# Side-chain edits in a minibinder against a staphylococcal YerC/YecD protein

A surface that mixes lysines and arginines with leucines and small polar residues poses a chemical problem: a binder must cover the nonpolar groups while compensating for any water it strips from the charged ones. The site considered here, on a YerC/YecD family TrpR-related protein from Staphylococcus, is of this kind.

Target sequence: MKGKITIVRNNEKNINRLFNVIISINNLDECSSFFNALCTDKEIKALAQRLAIAERILHGYTYSAIEKELLTSTLTISRVKRTIEYGDENFLDFLNRINKFI

Starting minibinder, of 82 residues: SDEDEELLKFLIKARAKLEKAIENNEATEKIVFYYEQLVDDLKEYIEENPDSEYIEEFEEILEEIEELLEELRKQYEEKKNQ

Modelled complex:
Amino acid sequence: MKGKITIVRNNEKNINRLFNVIISINNLDECSSFFNALCTDKEIKALAQRLAIAERILHGYTYSAIEKELLTSTLTISRVKRTIEYGDENFLDFLNRINKFI
Amino acid sequence: SDEDEELLKFLIKARAKLEKAIENNEATEKIVFYYEQLVDDLKEYIEENPDSEYIEEFEEILEEIEELLEELRKQYEEKKNQ
Repeated sequence: MKGKITIVRNNEKNINRLFNVIISINNLDECSSFFNALCTDKEIKALAQRLAIAERILHGYTYSAIEKELLTSTLTISRVKRTIEYGDENFLDFLNRINKFI
Repeated sequence: SDEDEELLKFLIKARAKLEKAIENNEATEKIVFYYEQLVDDLKEYIEENPDSEYIEEFEEILEEIEELLEELRKQYEEKKNQ
């Protein structure tokens, strides 16, 4: 079901602005300051965990290994895997680049 | 579906483990975070899958886990303040 398009489009504009600001970050100190100012500890930890899951999926880890190493649920792993399999090719290209294929 | 059936089996086990952790006074920051993420992900799953044949079961177990998570949070906060 479609919701109200006007509200959704305003959120999309704000999200796109956020992404453009993020790509303007120049170093780790600036990045840390940005995310710590806008996010709670829990929000940052959740993002970091989902990235760690995605990288392990890319490297062929089993669900069991990921659950144990990251203390995460099979529901979370499945959702991240679905994003990788059916998601944007840019994300896969990015992950491959930053992982050096080791 | 098979995916929904497996998810429900997992959630039943996760609820049982949460009950045990509370009973054994095992609340930690890591366990609280685990169940907070599980609750958030299950809420999103329910929103995305309103036509699931197990939707009522998912909603019921979500409510139960949320109540247990509140107990777990209280236990953790009490331990942190000692």

All structures and binding outcomes here are computed, and none is measured.

The binder's second helix supplies most of the starting interface, running from target Lys42 and Lys45, past target Leu75, to target Arg79. Each design is made from the best one so far, called the template, and compared with it. Residues belong to the binder unless marked as the target's.

## Leucine 38 to phenylalanine and tyrosine 45 to arginine

Together, these edits are predicted to be unfavorable for binding. In the template, Leu38 rests against target Leu75, and Tyr45 grazes target Leu75 and Arg79. The variant has no reliable placement on the target, so crowding by the ring and repulsion between arginines are only possible explanations.

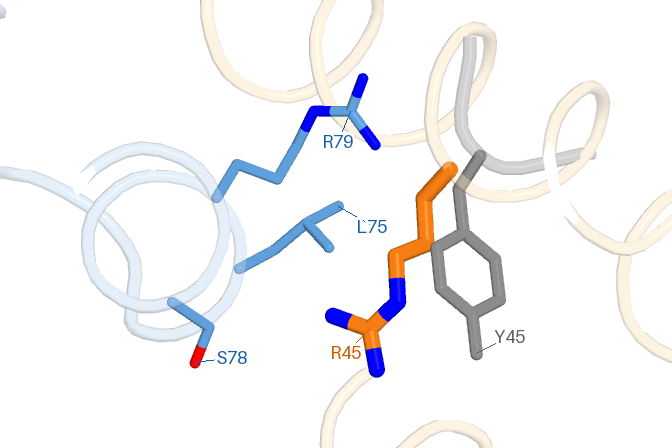
Tyrosine 45 to arginine, overlaid on the template's pose, with the old side chain gray, the new one orange, and target Leu75, Ser78 and Arg79 blue. In every panel, a dashed line is a polar contact in that particular model; the text follows the consensus of the predictions, so the two can differ.

## Phenylalanine 10 to methionine and glutamate 44 to leucine

This variant looks like a far better binder than the template in the predictions. Phe10 lies against target Ser73, whereas Met10 only brushes target Ser73, Thr74 and Leu75. Leu44 replaces a salt bridge to target Arg79 with packing, and Asp41 gains a bridge to that arginine. Leucine may hold the arginine's hydrocarbon stem where its charged tip can reach Asp41, although this design cannot separate the edits. Both are carried forward.

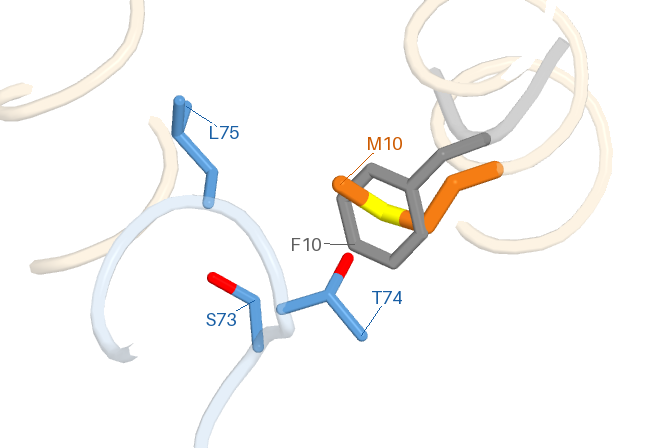
Phenylalanine 10 to methionine, beside target Ser73, Thr74 and Leu75.

## Leucine 38 to asparagine

In essence, leucine 38 to asparagine pushes predicted binding sharply downward. Leu38 packs against target Leu75, but with Asn38 the complex is no longer well defined. A shorter, polar amide is probably a poor partner for that hydrocarbon surface. Leu38 stays.

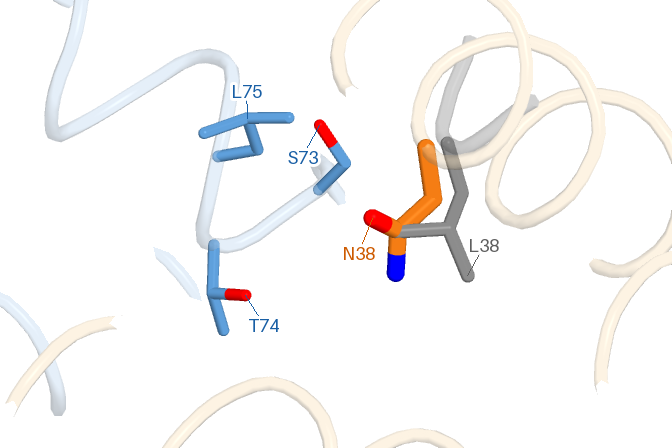
Leucine 38 to asparagine, beside target Ser73, Thr74 and Leu75.

## Leucine 7 to phenylalanine and glutamate 36 to arginine

This pair seems to hurt predicted binding severely. Leu7 contacts target Leu75 and Glu36 lies along target Lys42, while the variant's contacts are uncertain. Arginine could repel the lysine, or phenylalanine could crowd the leucine. Neither edit is kept.

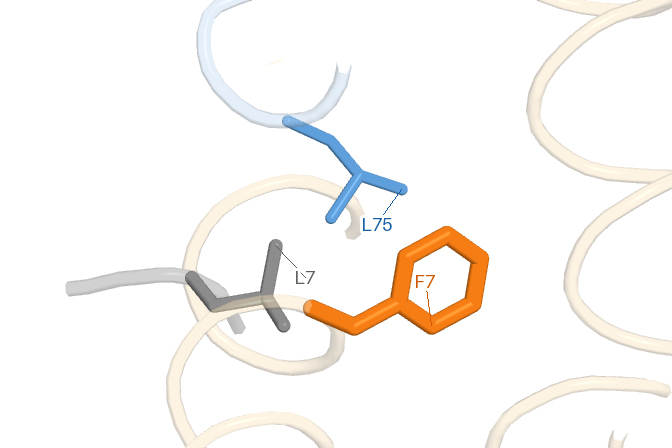
Leucine 7 to phenylalanine, beside target Leu75.

## Tyrosine 45 to glutamate

Tyrosine 45 to glutamate is favorable for modelled binding. In the current template, Tyr45 packs against target Leu75. Glu45 preserves that contact and adds salt bridges to target Arg79 and Arg82, suggesting that its methylene groups suit the leucine while its carboxylate serves the arginines. Met10 and Leu42 also settle against target Leu75 as Leu7 loses contact. This design becomes the template.

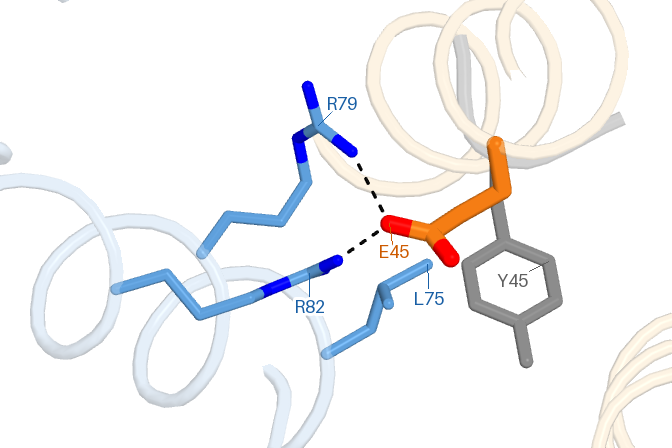
Tyrosine 45 to glutamate, beside target Leu75, Arg79 and Arg82.

## Glutamine 37 to lysine

The glutamine 37 to lysine variant is predicted to be a far worse binder than the template. Gln37 lightly touches target Ala46, Gln49, Arg50 and Thr76, whereas Lys37 packs against target Gln49 and hydrogen-bonds to it. These closer contacts do not explain the loss, which may come from placing a positive charge near target Arg50. Gln37 stays.

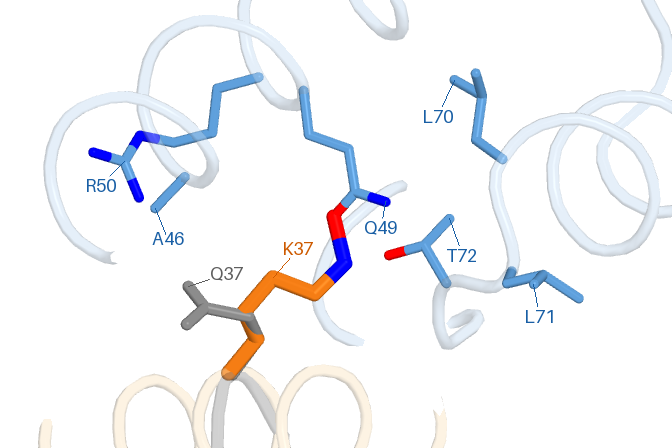
Glutamine 37 to lysine, among target residues including Ala46, Gln49 and Arg50.

## Aspartate 41 to asparagine and glutamate 45 to aspartate

These edits push computed binding steeply downward. Asp41 nestles among target Leu75, Thr76 and Arg79, hydrogen-bonding to the threonine and pairing with the arginine, while Glu45 bridges to target Arg79 and Arg82. The variant cannot be placed dependably. Both edits are conservative, yet one removes a charge and the other shortens a charge's reach, and either could disrupt this network.

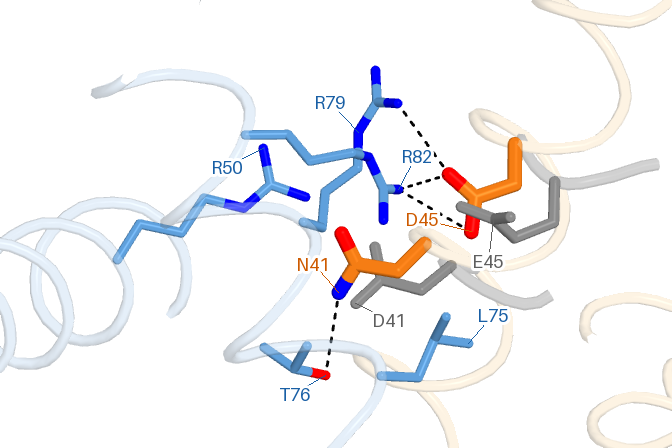
Aspartate 41 to asparagine and glutamate 45 to aspartate, with target Leu75, Thr76, Arg79 and Arg82.

## Leucine 42 to tryptophan

Leucine 42 to tryptophan seems to hurt modelled binding badly. Leu42 helps surround target Leu75, and no convincing bound arrangement emerges with Trp42. Since both side chains are hydrophobic, the likely difficulty is the size and rigidity of the indole ring.

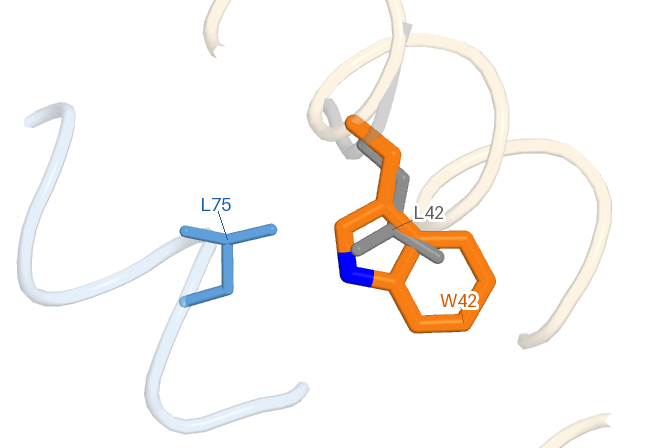
Leucine 42 to tryptophan, beside target Leu75.

## Glutamate 29 to methionine and glutamate 48 to glutamine

This combination is strongly unfavorable for predicted binding. Glu29 and Glu48 form salt bridges at opposite ends of the second helix, with target Lys45 and Arg79 respectively. With both neutralized, the binder's position is unresolved. At least one of these outer acids probably matters, perhaps also through general attraction to the basic site.

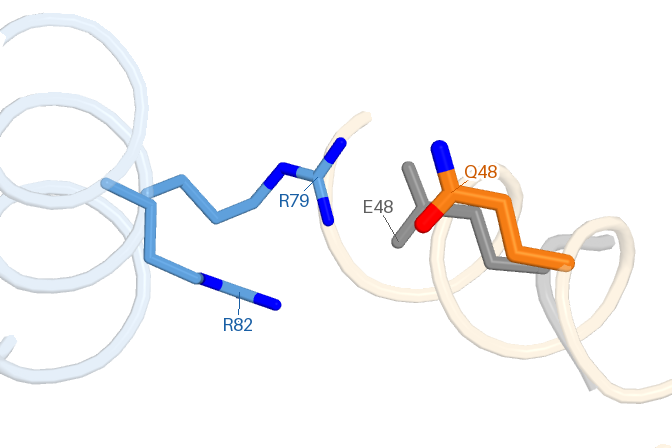
Glutamate 48 to glutamine, overlaid on the template's pose, with target Arg79 and Arg82.

## Phenylalanine 33 to leucine and glutamine 37 to lysine

As modelled, this variant looks like a much worse binder than the template. Phe33 covers target Lys45 and Ala46, next to the light contacts of Gln37, but neither replacement can be located reliably against the target. Leucine may cover less surface. However, Lys37 alone already causes a large predicted loss, so the effect of Leu33 is unknown.

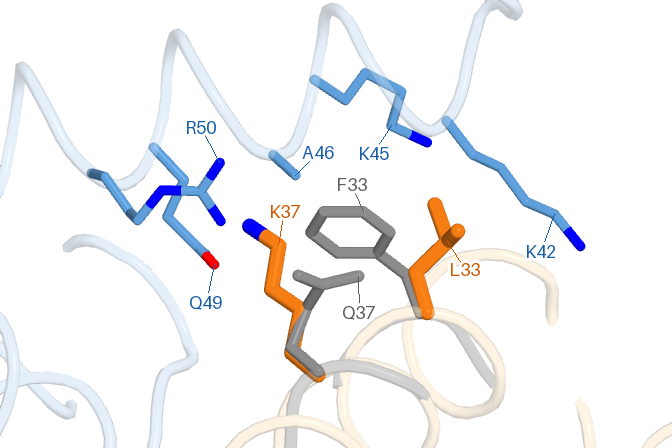
Phenylalanine 33 to leucine and glutamine 37 to lysine, overlaid on the template's pose, with target Lys45, Ala46, Gln49 and Arg50.

## Glutamine 37 to tyrosine and aspartate 41 to proline

Together, these edits drive predicted binding far downward, leaving no trustworthy complex. Proline cannot reproduce the hydrogen bond from Asp41 to target Thr76 or its salt bridge to target Arg79, and it tends to distort helices. Tyrosine may also be too bulky where Gln37 only skims the target.

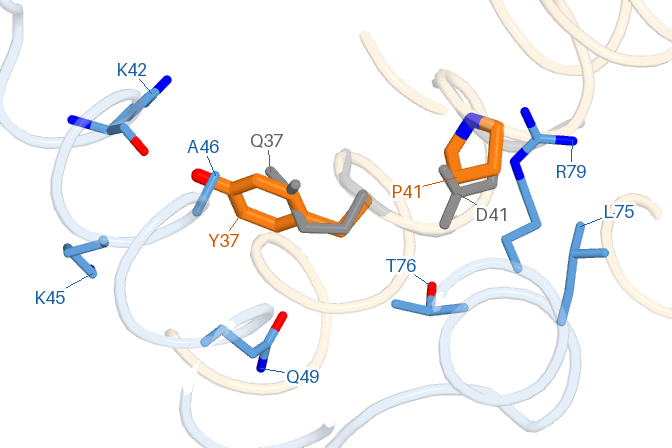
Glutamine 37 to tyrosine and aspartate 41 to proline, overlaid on the template's pose, with target Ala46, Gln49, Thr76 and Arg79.

## Glutamate 36 to proline and glutamate 48 to leucine

This pair appears to weaken computed binding greatly. In the template, Glu36 forms a salt bridge with target Lys42, as Glu48 does with target Arg79. The variant's placement is uncertain, but neither replacement can form an ion pair, and proline may additionally bend the main contact helix.

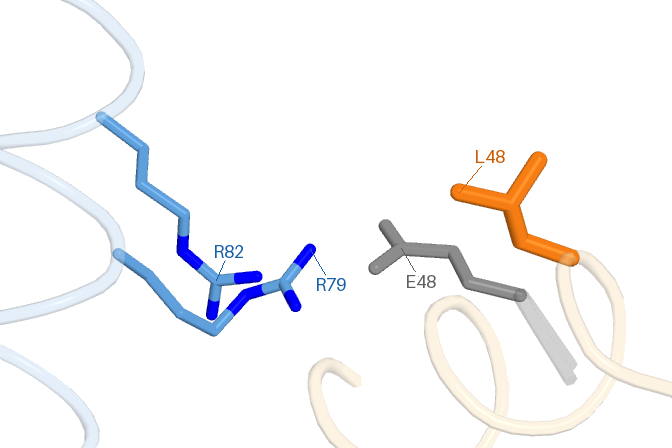
Glutamate 48 to leucine, overlaid on the template's pose, with target Arg79 and Arg82.

## Leucine 38 to glutamine and leucine 44 to isoleucine

These edits are predicted to be highly unfavorable for binding. Gln38 contacts target Ser73 instead of Leu75, and Met10 also loses its packing against that leucine. Ile44 still lies against target Arg79, as Leu44 does. Reduced cover for the target leucine is a plausible cause, consistent with the Asn38 design, although a cost from the β-branched isoleucine cannot be excluded.

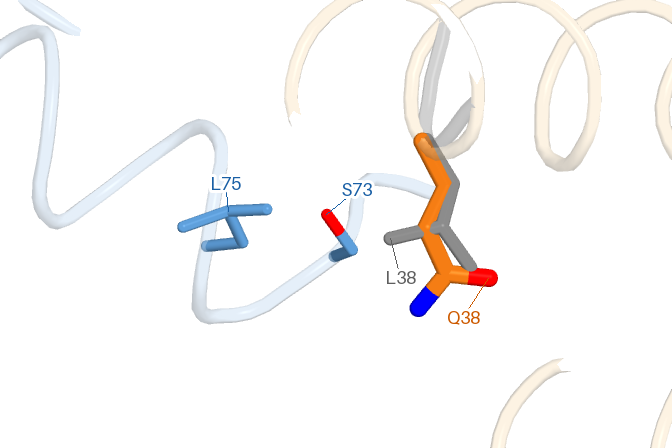
Leucine 38 to glutamine, beside target Ser73 and Leu75.

## Leucine 44 to glutamate

The leucine 44 to glutamate variant looks like a worse binder than the template in the predictions. Leu44 packs against target Arg79, which the restored glutamate scarcely reaches. This reversal isolates a benefit of Leu44, which is retained. With Asp41, Glu45 and Glu48 already pairing with that arginine, nonpolar support is probably worth more than another acid.

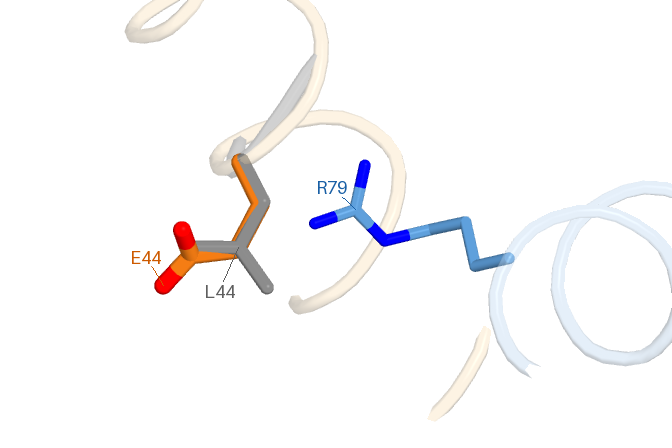
Leucine 44 to glutamate, beside target Arg79.

## Glutamate 45 to lysine

Put simply, glutamate 45 to lysine pushes expected binding sharply downward. Glu45 touches target Leu75 and pairs with target Arg79 and Arg82, whereas the lysine variant finds no well-supported position. Charge reversal most likely turns attraction to those arginines into repulsion.

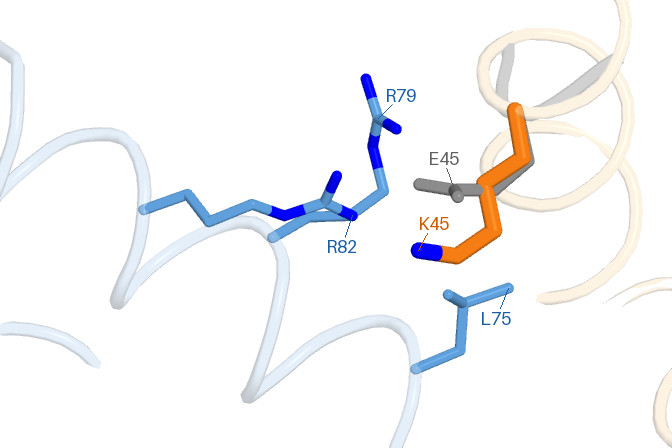
Glutamate 45 to lysine, overlaid on the template's pose, with target Leu75, Arg79 and Arg82.

## Leucine 42 to phenylalanine and glutamate 45 to aspartate

This combination seems to hurt predicted binding. Phe42 maintains the contact of Leu42 with target Leu75. Asp45 keeps the salt bridges to target Arg79 and Arg82 but loses glutamate's packing against the leucine. The missing methylene, the larger ring or both could be responsible, and the template is unchanged.

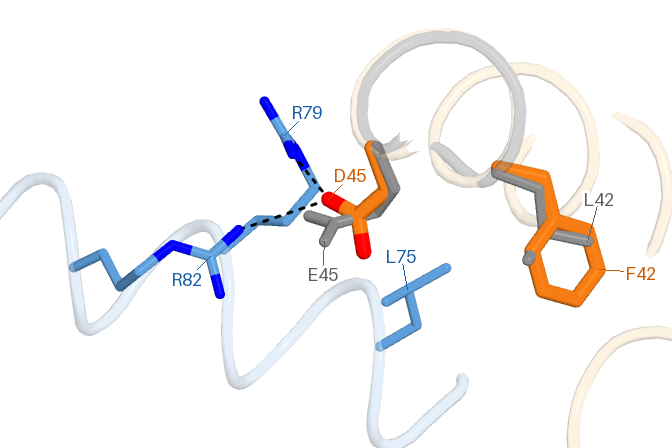
Leucine 42 to phenylalanine and glutamate 45 to aspartate, with target Leu75, Arg79 and Arg82.

## Lysine 30 to valine and glutamate 63 to lysine

Together, these edits are favorable for computed binding. Val30, like Lys30, only grazes target Leu71, and position 63, on the third helix, makes no persistent target contact in either form. Leu7 regains its packing against target Leu75 while Met10 and Leu42 lose theirs. The contacts do not explain the gain, though moving positive charge away from a basic site may contribute. Both edits enter the template.

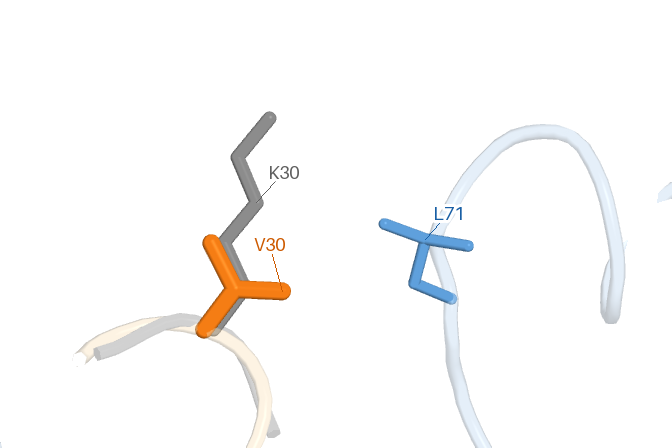
Lysine 30 to valine, beside target Leu71.

## Leucine 7 to methionine and glutamate 45 to tryptophan

This variant is expected to be a far worse binder than the template. Both positions still contact target Leu75, and Leu42 rejoins them, but the salt bridges from position 45 to target Arg79 and Arg82 disappear. Extra nonpolar contact apparently fails to replace those ion pairs, although Met7 may share the cost.

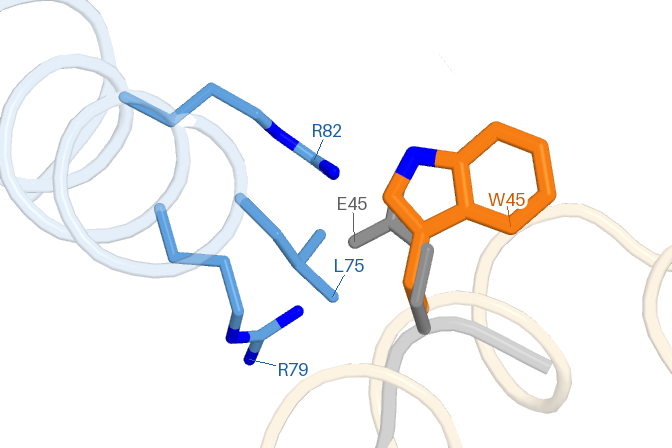
Glutamate 45 to tryptophan, beside target Leu75, Arg79 and Arg82.

## Tyrosine 34 to histidine and leucine 44 to glutamate

These edits push modelled binding steeply downward. Tyr34 spans target Leu71, Thr72 and Ser73, whereas the smaller His34 loses the serine and hydrogen-bonds to the backbone of target Leu71. Glu44 exchanges packing against target Arg79 for a salt bridge, and Met10 and Leu42 replace Leu7 against target Leu75. Glu44 alone gives a more moderate loss, so reduced coverage of the loop may add to the penalty. Neither edit is kept.

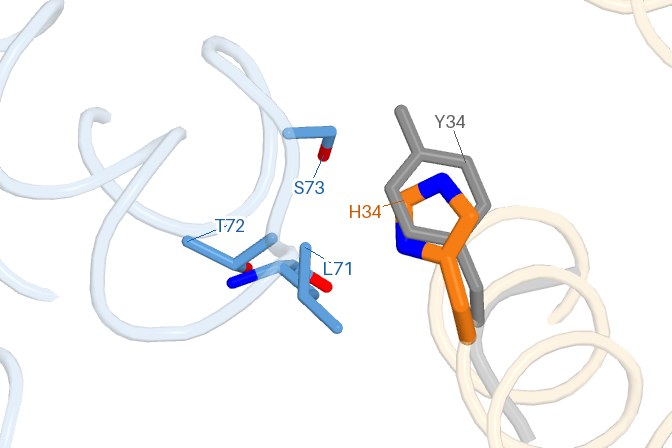
Tyrosine 34 to histidine, beside target Leu71, Thr72 and Ser73.

## The resulting design and the target's preferences

The best design carries phenylalanine 10 to methionine, lysine 30 to valine, glutamate 44 to leucine, tyrosine 45 to glutamate and glutamate 63 to lysine. It is predicted to bind far better than the starting design, with a confidently modelled interface.

Final sequence: SDEDEELLKMLIKARAKLEKAIENNEATEVIVFYYEQLVDDLKLEIEENPDSEYIEEFEEILKEIEELLEELRKQYEEKKNQ

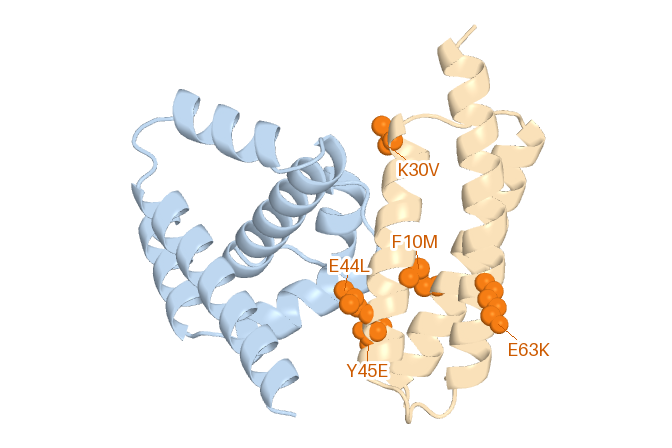
The whole final complex, with the target pale blue, the binder pale orange and side chains that differ from the start as orange spheres.

The predictions favor an acidic helix with a closely fitted hydrophobic patch. Asp41, Glu45 and Glu48 surround target Arg79, with Asp41 also hydrogen-bonding to target Thr76 and Glu45 reaching target Arg82 and Leu75. Glu29 and Glu36 pair with target Lys45 and Lys42. Among these acids, only Glu45 is tested alone. At position 44, leucine packed against the arginine is preferred to a further glutamate.

Around target Leu75, the predictions favor moderately sized hydrocarbon side chains, most clearly Leu38, with Leu7 in contact and Leu42 nearby. Phe33 covers target Lys45 and Ala46, and Tyr34 covers the target loop from Leu71 to Ser73, although neither ring's contribution is isolated.

The predictions argue against polar amides at position 38, tryptophan at 42 and lysine at 37 or 45. Less directly, they discourage prolines in the contact helix and removal of its remaining salt-bridging acids. Arg73 still lies near target Lys42, a like-charge pairing whose cost is untested. Overall, the favored binder matches the site's positive charges while keeping its nonpolar surfaces covered.